Scientist: The target is a cystatin domain-containing protein from an unclassified Novosphingobium.

Target sequence: MRKVIMAIGLALAPPLTAQSVVGGWSEVPGPALASEVGPAARYAVAHLPKPHGKLKTIVGAERQVVAGMNYRMLLVLSDGKRWRVQVWKKLDGTMQLTHFKRVK

Starting antibody, heavy chain (HC) and light chain (LC), each numbered sequentially: VH: EVQLVESGGGLVQPGGSLRLSCAASGFTLSSYYIHWVRQAPGKGLEWVARILPVFGSTRYADSVKGRFTISADTSKNTAYLQMNSLRAEDTAVYYCAKIEDLYLGPDPDVWGQGTLVTVSS VL: DIQMTQSPSSLSASVGDRVTITCRASQDLSFNGKNLLAWYQQKPGKAPKLLIYWADTLQSGVPSRFSGSGSGTDFTLTISSLQPEDFATYYCQQQYSAPFTFGQGTKVEIK

Computed backbone of the complex, before any changes:
């Protein structure tokens, strides 16, 4: 009978407890928005109905662990319009825009 | 015109509870950060909490964590600060504010006029 | 938490004087080419009023005698020629990360 004891090494304090809670949404910190959420935000804007502005800023975002990662974001585009969007970043690294709504 | 109006301040005993309201008009608060900032008599400004109502994302100052809850009811275009286990040091004028550094349009940052909370026997 | 330290705590000045107030953050406030630092003016019994954001950008409607400078951790608010309506308390605030802390304030009084 094989015991699962092999994860002792360098993973002394794995970030697993810092991951998004399964089924829950957690906020992406402001300083991490560009690096963590940037690719998903750019993907969302590329797939919005035209016409629309270019991505100007990510106002805020949350992440949710799924099979991959869900990101929901509030974006401001270069035309001043605000969008609520959601992107599924799949386990294989591909993305899907799963929700979008222009907001006031 | 864009406005925020606070209400619900008053005199309360230590250990008591009070709910402040922040009513927004002239804009839809759901997609903006709404903050609470307080000022004790004769003292400086202290940031308390903020919410992004569209997601319900909240952050709190350590001095109020576990005692205060910020929330929003988008159908009423209103934010709230529920204050529990009040202490004398919570005595302050409480301001709500729409604070958005990234937003340079015709709607500048907006502050209410404040509501006084006095925690005293 | 990011600590914000203002200097001086108070000053006395005459109309027409050049006034300089400093603010130091306990960490770098730069993000994506901007310094996430704001300056506010507050008069007694009134809500704070935003003067400057991104450390150096003047808010609409604010007189040009107000200016902001600095980067990283060290920031300055300058009033080039003090006017009677400028006697107030001034606060810096970091907007880099929660908790979004204020400096302790600088009271500018009539000499």
């Amino acid at each position: 009978m094989r015991k699962v004891i092999m994860a002792i090494g360098l993973a002394l304090a794995p970030p697993l407890t810092a991951q998004s809670v399964v089924g829950g949404w957690s906020e992406v910190p402001g300083p991490a928005l560009a690096s963590e959420v940037g690719p998903a935000a750019r993907y969302a804007v590329a797939h919005l109905p035209k016409p629309h502005g270019k991505l100007k800023t990510i106002v805020g975002a949350e992440r949710q662990v799924v099979a991959g990662m869900n990101y929901r974001m509030l974006l401001v585009l270069s035309d001043g319009k605000r969008w609520r969007v959601q992107v599924w970043k799949k386990l294989d690294g591909t993305m899907q825009l799963t929700h979008f709504k222009r907001v006031k | 015109e864009v406005q925020l109006v606070e209400s619900g301040g008053g005199l309360v005993q230590p250990g008591g509870s009070l709910r402040l309201s922040c009513a927004a008009s002239g804009f839809t608060l759901s997609s903006y950060y709404i903050h609470w900032v307080r000022q004790a008599p004769g003292k400086g400004l202290e940031w308390v909490a903020r919410i992004l109502p569209v997601f319900g994302s909240t952050r709190y100052a350590d001095s109020v964590k576990g005692r205060f809850t910020i929330s929003a009811d988008t159908s009423k275009n209103t934010a709230y600060l529920q204050m529990n286990s009040l202490r004398a040091e919570d005595t302050a004028v409480y301001y709500c504010a729409k604070i958005e550094d990234l937003y340079l349009g015709p709607d500048p940052d907006v502050w209410g006029q404040g509501t006084l909370v006095t925690v005293s026997s | 938490d990011i600590q914000m330290t203002q200097s001086p705590s108070s000053l006395s000045a005459s109309v027409g004087d050049r006034v300089t107030i400093t603010c130091r953050a306990s960490q770098d406030l730069s993000f994506n080419g901007k310094n996430l630092l704001a300056w506010y003016q507050q008069k007694p019994g009134k809500a704070p009023k935003l003067l400057i954001y991104w450390a150096d950008t003047l808010q609409s409607g604010v007189p040009s005698r107000f200016s902001g400078s600095g980067s990283g951790t060290d920031f300055t608010l300058t009033i080039s020629s003090l006017q009677p309506e400028d006697f107030a308390t001034y606060y810096c605030q970091q907007q880099y990360s929660a908790p979004f802390t204020f400096g302790q304030g600088t009271k500018v009084e009539i000499k």

Every structure and effect discussed here is computed from a predicted complex, and none has been tested by experiment. The first candidate carries HC Tyr103 to Arg, in CDR-H3. What does it do?

Colleague: It is expected to enhance affinity, so it becomes the parent. HC Tyr103 has no lasting contact with the target. Arg103 hydrogen-bonds to the backbone of target Gly30 and Val59, perhaps because its long, charged side chain finds polar partners there.

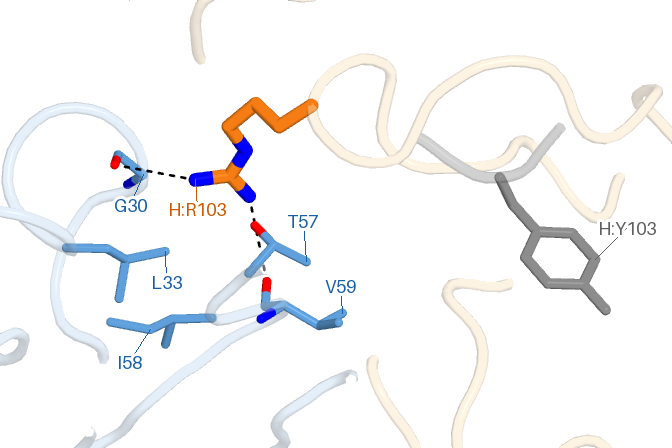
HC Tyr103 to Arg, with the old side chain in gray, the new one in orange and target residues Gly30, Leu33, Thr57, Ile58 and Val59 in blue; the old binder is laid onto the new pose. Dashes in these pictures mark polar contacts in a single prediction; the text follows the consensus of the predictions, so the two can differ.

Scientist: Next come two CDR-H2 mutations together, HC Leu52 to Ile and HC Arg59 to Asn.

Colleague: A large reduction in affinity is expected, and the parent stays. Leu52 packs against target Leu74, whereas Ile52 only grazes Glu62. Arg59 forms a salt bridge with target Glu27, which uncharged Asn cannot do. The binder also shifts: HC Tyr33 loses its contacts with target Val59, while HC Thr28, Ser31 and Tyr32 pick up contacts with Lys104 or Arg82. Losing the Glu27 charge pair probably hurts, but the two mutations can't be separated.

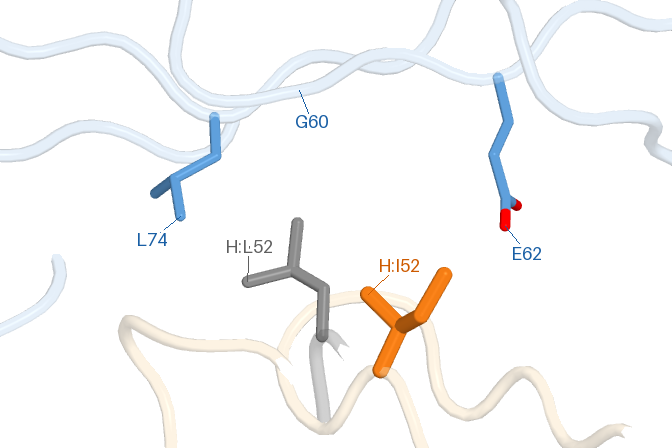
HC Leu52 to Ile, shown with target residues Gly60, Glu62 and Leu74.

Scientist: What about HC Tyr32 to Met, in CDR-H1?

Colleague: This one is expected to reduce affinity greatly, so the parent is unchanged. Tyr32 packs on target Arg82, and so does Met32. The contacts therefore don't explain the drop.

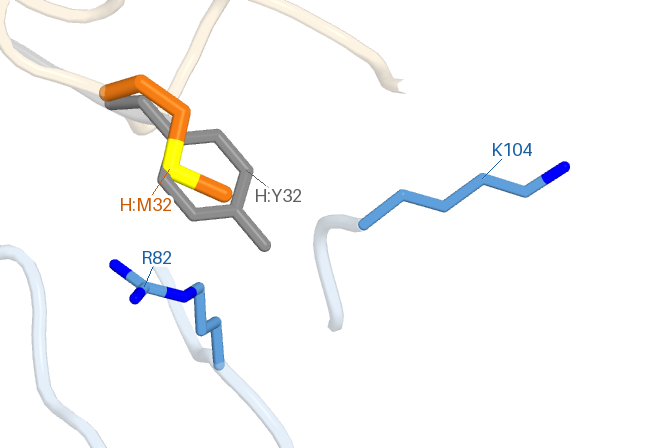
HC Tyr32 to Met, shown with target residues Arg82 and Lys104.

Scientist: The same position again, now HC Tyr32 to Arg, paired with HC Ser30 to Glu.

Colleague: The pair is expected to enhance affinity and is carried forward as the new parent. Neither Ser30 nor Glu30 holds a steady contact with the target. Arg32 still packs on target Arg82, despite the like charges, and adds a hydrogen bond to the backbone of Lys104. That bond may outweigh the repulsion, though Glu30's share is unknown.

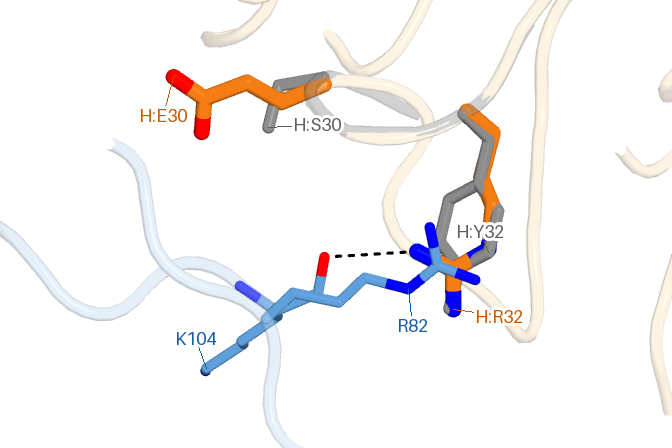
HC Tyr32 to Arg and HC Ser30 to Glu, shown with target residues Arg82 and Lys104.

Scientist: Now a triple: HC Ser31 to Arg and HC Tyr33 to Lys in CDR-H1, with HC Arg103 to His in CDR-H3.

Colleague: Affinity is expected to fall sharply, and the parent holds. In the parent, Ser31 packs on target Leu74 and Val103, its backbone hydrogen-bonds to Arg82, and its side chain hydrogen-bonds to the backbone of Lys104. Tyr33 packs on Val59 and hydrogen-bonds to that residue's backbone, while Arg103 now rests against Gly30. The model can't place the mutant reliably, so its new contacts are unreadable. Bringing positive charge near Arg82 and Lys104 may be part of the problem.

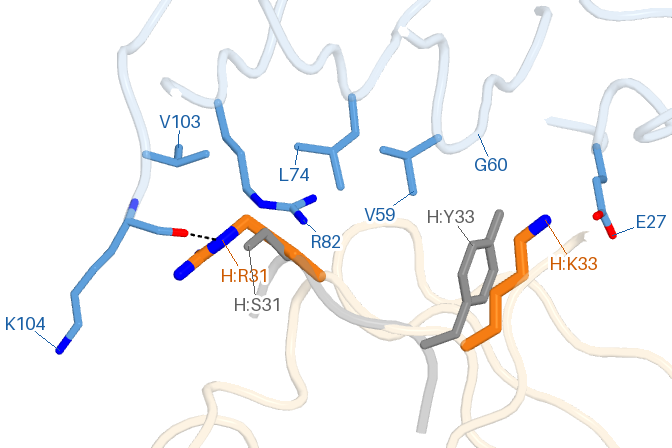
HC Ser31 to Arg and HC Tyr33 to Lys, shown with target residues Glu27, Val59, Gly60, Leu74, Arg82, Val103 and Lys104.

Scientist: Another triple: HC Thr28 to Gln, HC Val54 to Trp, and HC Arg103 back to Tyr.

Colleague: It is expected to reduce affinity by a wide margin, leaving the parent in place. Thr28 packs on target Lys104, Val54 on Arg84 and Arg103 on Gly30. With the mutations, no dependable placement emerges. Trp54 is much larger than Val and may crowd its surroundings, but the blame can't be divided among the three.

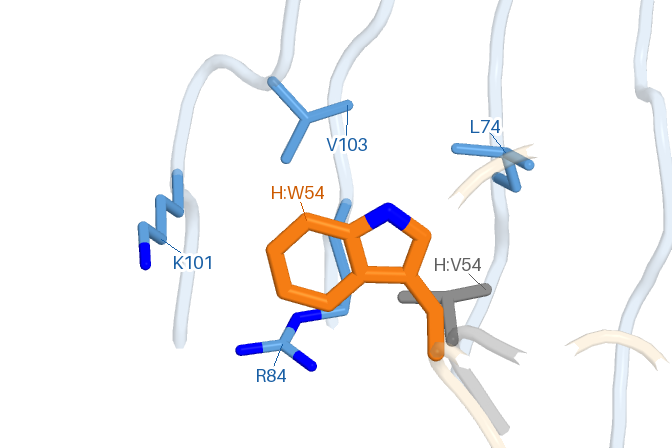
HC Val54 to Trp, shown with target residues Leu74, Arg84, Lys101 and Val103.

Scientist: And HC Ser31 to Arg with HC Ser57 to Gly, the latter in CDR-H2?

Colleague: Again affinity is expected to drop heavily, so the parent remains. Ser31 has the contacts already described, and Ser57 hydrogen-bonds to target Glu62. Gly57 has no side chain with which to keep that bond. The mutant's pose is too uncertain to show what replaces either residue.

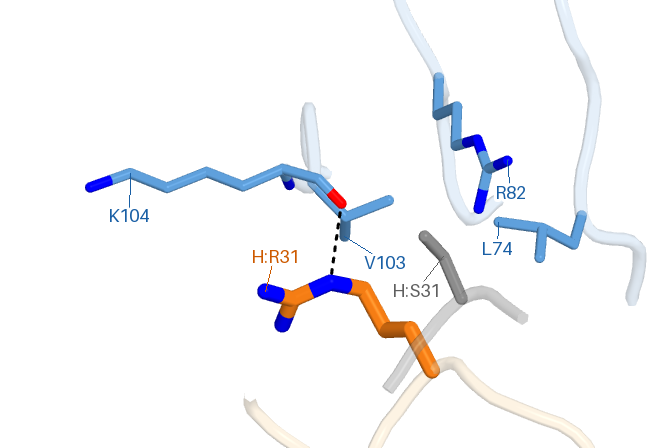
HC Ser31 to Arg, shown with target residues Leu74, Arg82, Val103 and Lys104.

Scientist: Target Arg82 is positive. What happens with HC Arg32 to Glu?

Colleague: It is expected to reduce affinity greatly, and the parent is kept. Glu32 does form a salt bridge with target Arg82, in place of the like-charge contact. But the hydrogen bond to the Lys104 backbone goes, and the binder shifts. The new charge pair apparently doesn't repay those changes.

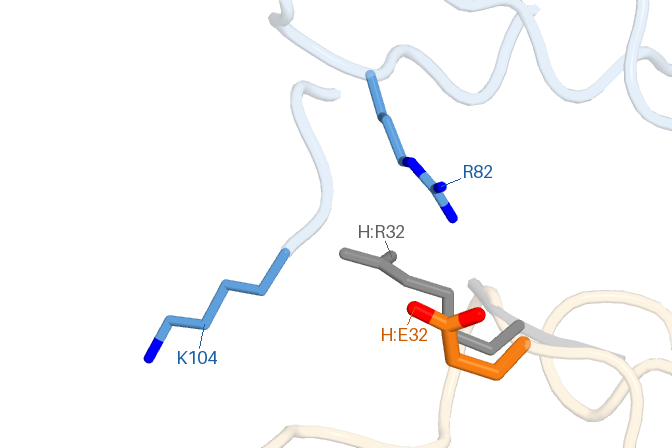
HC Arg32 to Glu, shown with target residues Arg82 and Lys104.

Scientist: Then two aromatic mutations, HC Ser31 to Tyr and LC Phe31 to Trp, the latter in CDR-L1.

Colleague: A steep loss of affinity is expected; the parent stands. HC Ser31 sits among target Leu74, Arg82, Val103 and Lys104, and LC Phe31 packs on target Pro31. Neither new residue gets a trustworthy position. Tyr is far bulkier than Ser and may not fit at HC 31, but the LC mutation could contribute too.

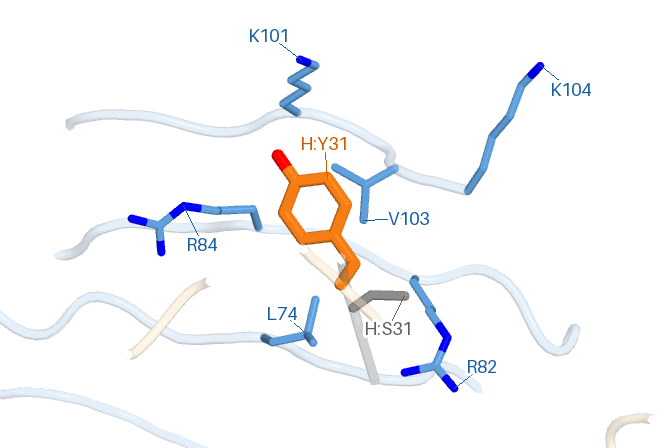
HC Ser31 to Tyr, shown with target residues Leu74, Arg82, Arg84, Lys101, Val103 and Lys104.

Scientist: Try HC Arg32 to Asp together with HC Asp101 to Gln, in CDR-H3.

Colleague: The combination is expected to reduce affinity greatly, so nothing is carried forward. Asp32 makes a salt bridge with target Arg82 but loses the bond to the Lys104 backbone. Asp101 has only a marginal contact with Val59, and Gln101 spreads similarly weak ones over Glu27, Gly30, Leu33 and Val59. HC Ser31 also gains a hydrogen bond to Arg82. As with Glu32, pairing charges with Arg82 from this position seems insufficient.

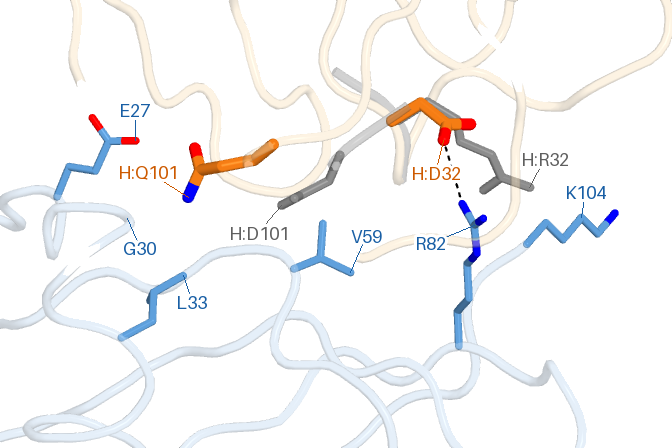
HC Arg32 to Asp and HC Asp101 to Gln, shown with target residues Glu27, Gly30, Leu33, Val59, Arg82 and Lys104.

Scientist: Here HC Ser31 to Arg returns, with HC Asp101 to Glu and LC Phe31 to Tyr.

Colleague: Much weaker affinity is expected, and the parent is retained. This time the pose is readable. HC Arg31 packs on target Leu74, Val103 and Lys104, but Ser31's hydrogen bonds to Arg82 and Lys104 are gone. HC Arg32 loses its contacts with those same two residues, and HC Leu52 comes off Leu74. Glu101 makes no steady contact, while LC Tyr31 still packs on Pro31. HC Arg103 gains Leu33 and the Val59 backbone, which evidently isn't enough. Arg31's size and charge may disturb its neighbors.

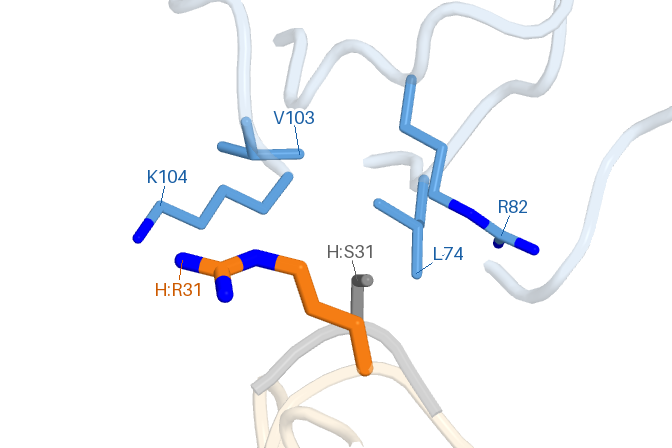
HC Ser31 to Arg, shown with target residues Leu74, Arg82, Val103 and Lys104.

Scientist: What if HC Ser31 to Asp is the only mutation?

Colleague: It is expected to reduce affinity greatly, and the parent stays put. Asp31 has no reliable pose, even though target Arg82 and Lys104 are both positive. Since nothing else changes, the loss belongs to this position. Asp, like Arg and Tyr, is larger than Ser, so space may be tight.

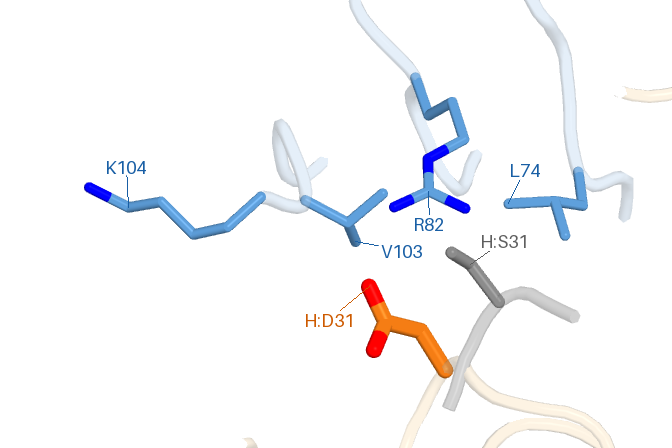
HC Ser31 to Asp, shown with target residues Leu74, Arg82, Val103 and Lys104.

Scientist: And HC Tyr33 to Phe, which removes just a hydroxyl?

Colleague: Even so, a large reduction in affinity is expected, and the parent is unchanged. Phe33 still packs on target Val59 but cannot make the hydrogen bond to its backbone. HC Arg32 also loses its bond to the Lys104 backbone, and LC Tyr96 its packing on Pro31. The missing hydroxyl is the likely root.

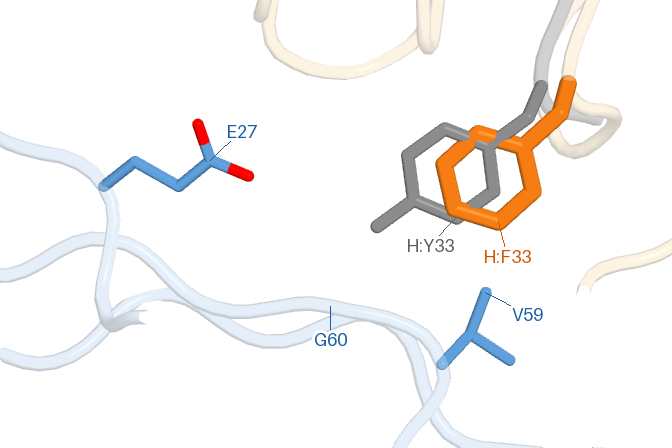
HC Tyr33 to Phe, shown with target residues Glu27, Val59 and Gly60.

Scientist: Next is HC Leu104 to Phe, in CDR-H3.

Colleague: It is expected to reduce affinity, though less severely than the other losses, and isn't adopted. Leu104 packs on target Thr57, Val59 and Val76; Phe104 packs on Thr57 and Ile58 instead. The bulkier ring may suit this greasy patch less well.

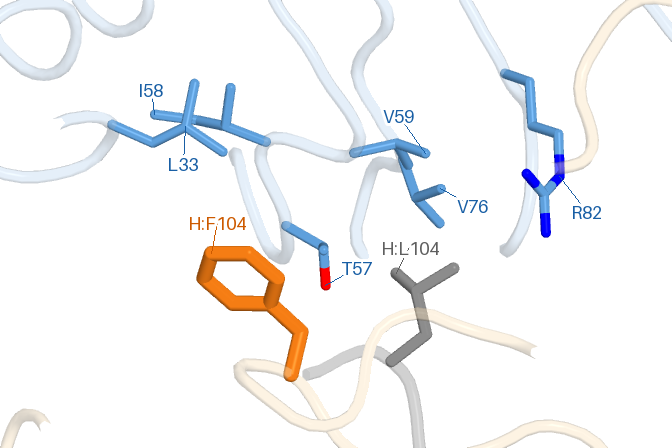
HC Leu104 to Phe, shown with target residues Leu33, Thr57, Ile58, Val59, Val76 and Arg82.

Scientist: Then HC Arg32 to Leu with HC Tyr33 to Arg.

Colleague: Affinity is expected to fall greatly, and the parent remains. Leu32 scarcely meets target Arg82 and cannot hydrogen-bond to the Lys104 backbone through its nonpolar side chain. Arg33 keeps the bond to the Val59 backbone but loses the packing. Both changes look costly, yet their shares are unknown.

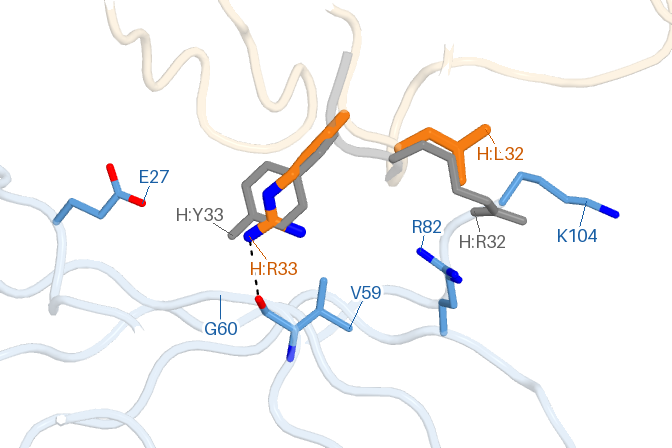
HC Tyr33 to Arg and HC Arg32 to Leu, shown with target residues Glu27, Val59, Gly60, Arg82 and Lys104.

Scientist: Now three CDR-H3 mutations: HC Ile99 to Leu, HC Leu104 to Met and HC Pro106 to Leu.

Colleague: Together they are expected to enhance affinity, and they form the new parent. Position 99 has no steady target contact before or after. Met104 keeps target Thr57 and Val59 but gives up Val76, which Leu106 now covers along with Lys56; Pro106 had touched nothing steadily. The salt bridge to Arg82 passes from HC Glu100 to HC Asp101. Extra nonpolar packing by Leu106 may help, but the three aren't tested apart.

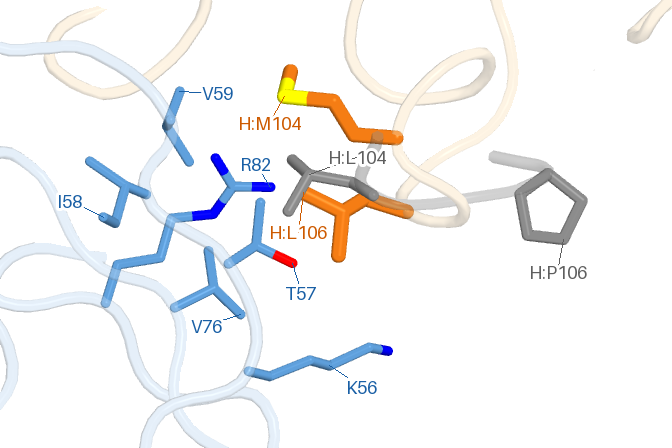
HC Leu104 to Met and HC Pro106 to Leu, shown with target residues Lys56, Thr57, Ile58, Val59, Val76 and Arg82.

Scientist: Which design comes out best overall?

Colleague: That last parent, which is expected to have much greater affinity than the starting antibody. It carries HC Ser30 to Glu, Tyr32 to Arg, Ile99 to Leu, Tyr103 to Arg, Leu104 to Met and Pro106 to Leu.

Final design: VH: EVQLVESGGGLVQPGGSLRLSCAASGFTLESRYIHWVRQAPGKGLEWVARILPVFGSTRYADSVKGRFTISADTSKNTAYLQMNSLRAEDTAVYYCAKLEDLRMGLDPDVWGQGTLVTVSS VL: DIQMTQSPSSLSASVGDRVTITCRASQDLSFNGKNLLAWYQQKPGKAPKLLIYWADTLQSGVPSRFSGSGSGTDFTLTISSLQPEDFATYYCQQQYSAPFTFGQGTKVEIK

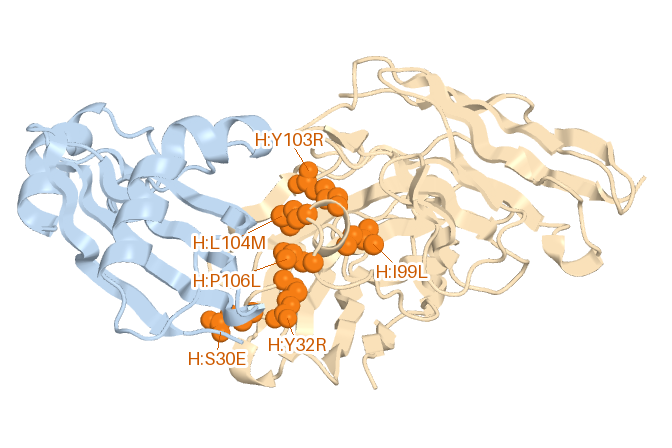
The whole final complex, with the target in pale blue, the binder in pale orange and the side chains that differ from the start as orange spheres.

Scientist: So what does this target want from a binder?

Colleague: In CDR-H1, the predictions favor a small Ser at HC 31, beside target Leu74, Arg82 and Lys104; Arg, Tyr and Asp all fare badly there. At HC 32 they favor Arg, which reaches the Lys104 backbone, although it arrives together with Glu30. Acids at 32 do pair with Arg82 and still lose, so opposite charge alone is a poor guide. HC 33 wants Tyr, with both its ring and its hydroxyl on Val59.

In CDR-H2, HC Arg50 pairs with target Glu27, Ser57 bonds to Glu62, and Leu52, Val54 and Phe55 pack around Leu74 and Arg84. Changes tried at 52, 54 and 57 all accompany losses, but never alone.

In CDR-H3, medium-sized, nonpolar side chains at HC 104 and 106 suit the patch around Thr57, Val59 and Val76, and Phe at 104 is disfavored. Acids at HC 101 and 107 pair with Arg82. Arg at 103 is favored when introduced, though it holds no steady contact in the final model. On the light chain, Phe31 and Tyr96 pack on target Pro31; the substitutions at Phe31 come only in losing combinations, so its own importance stays open.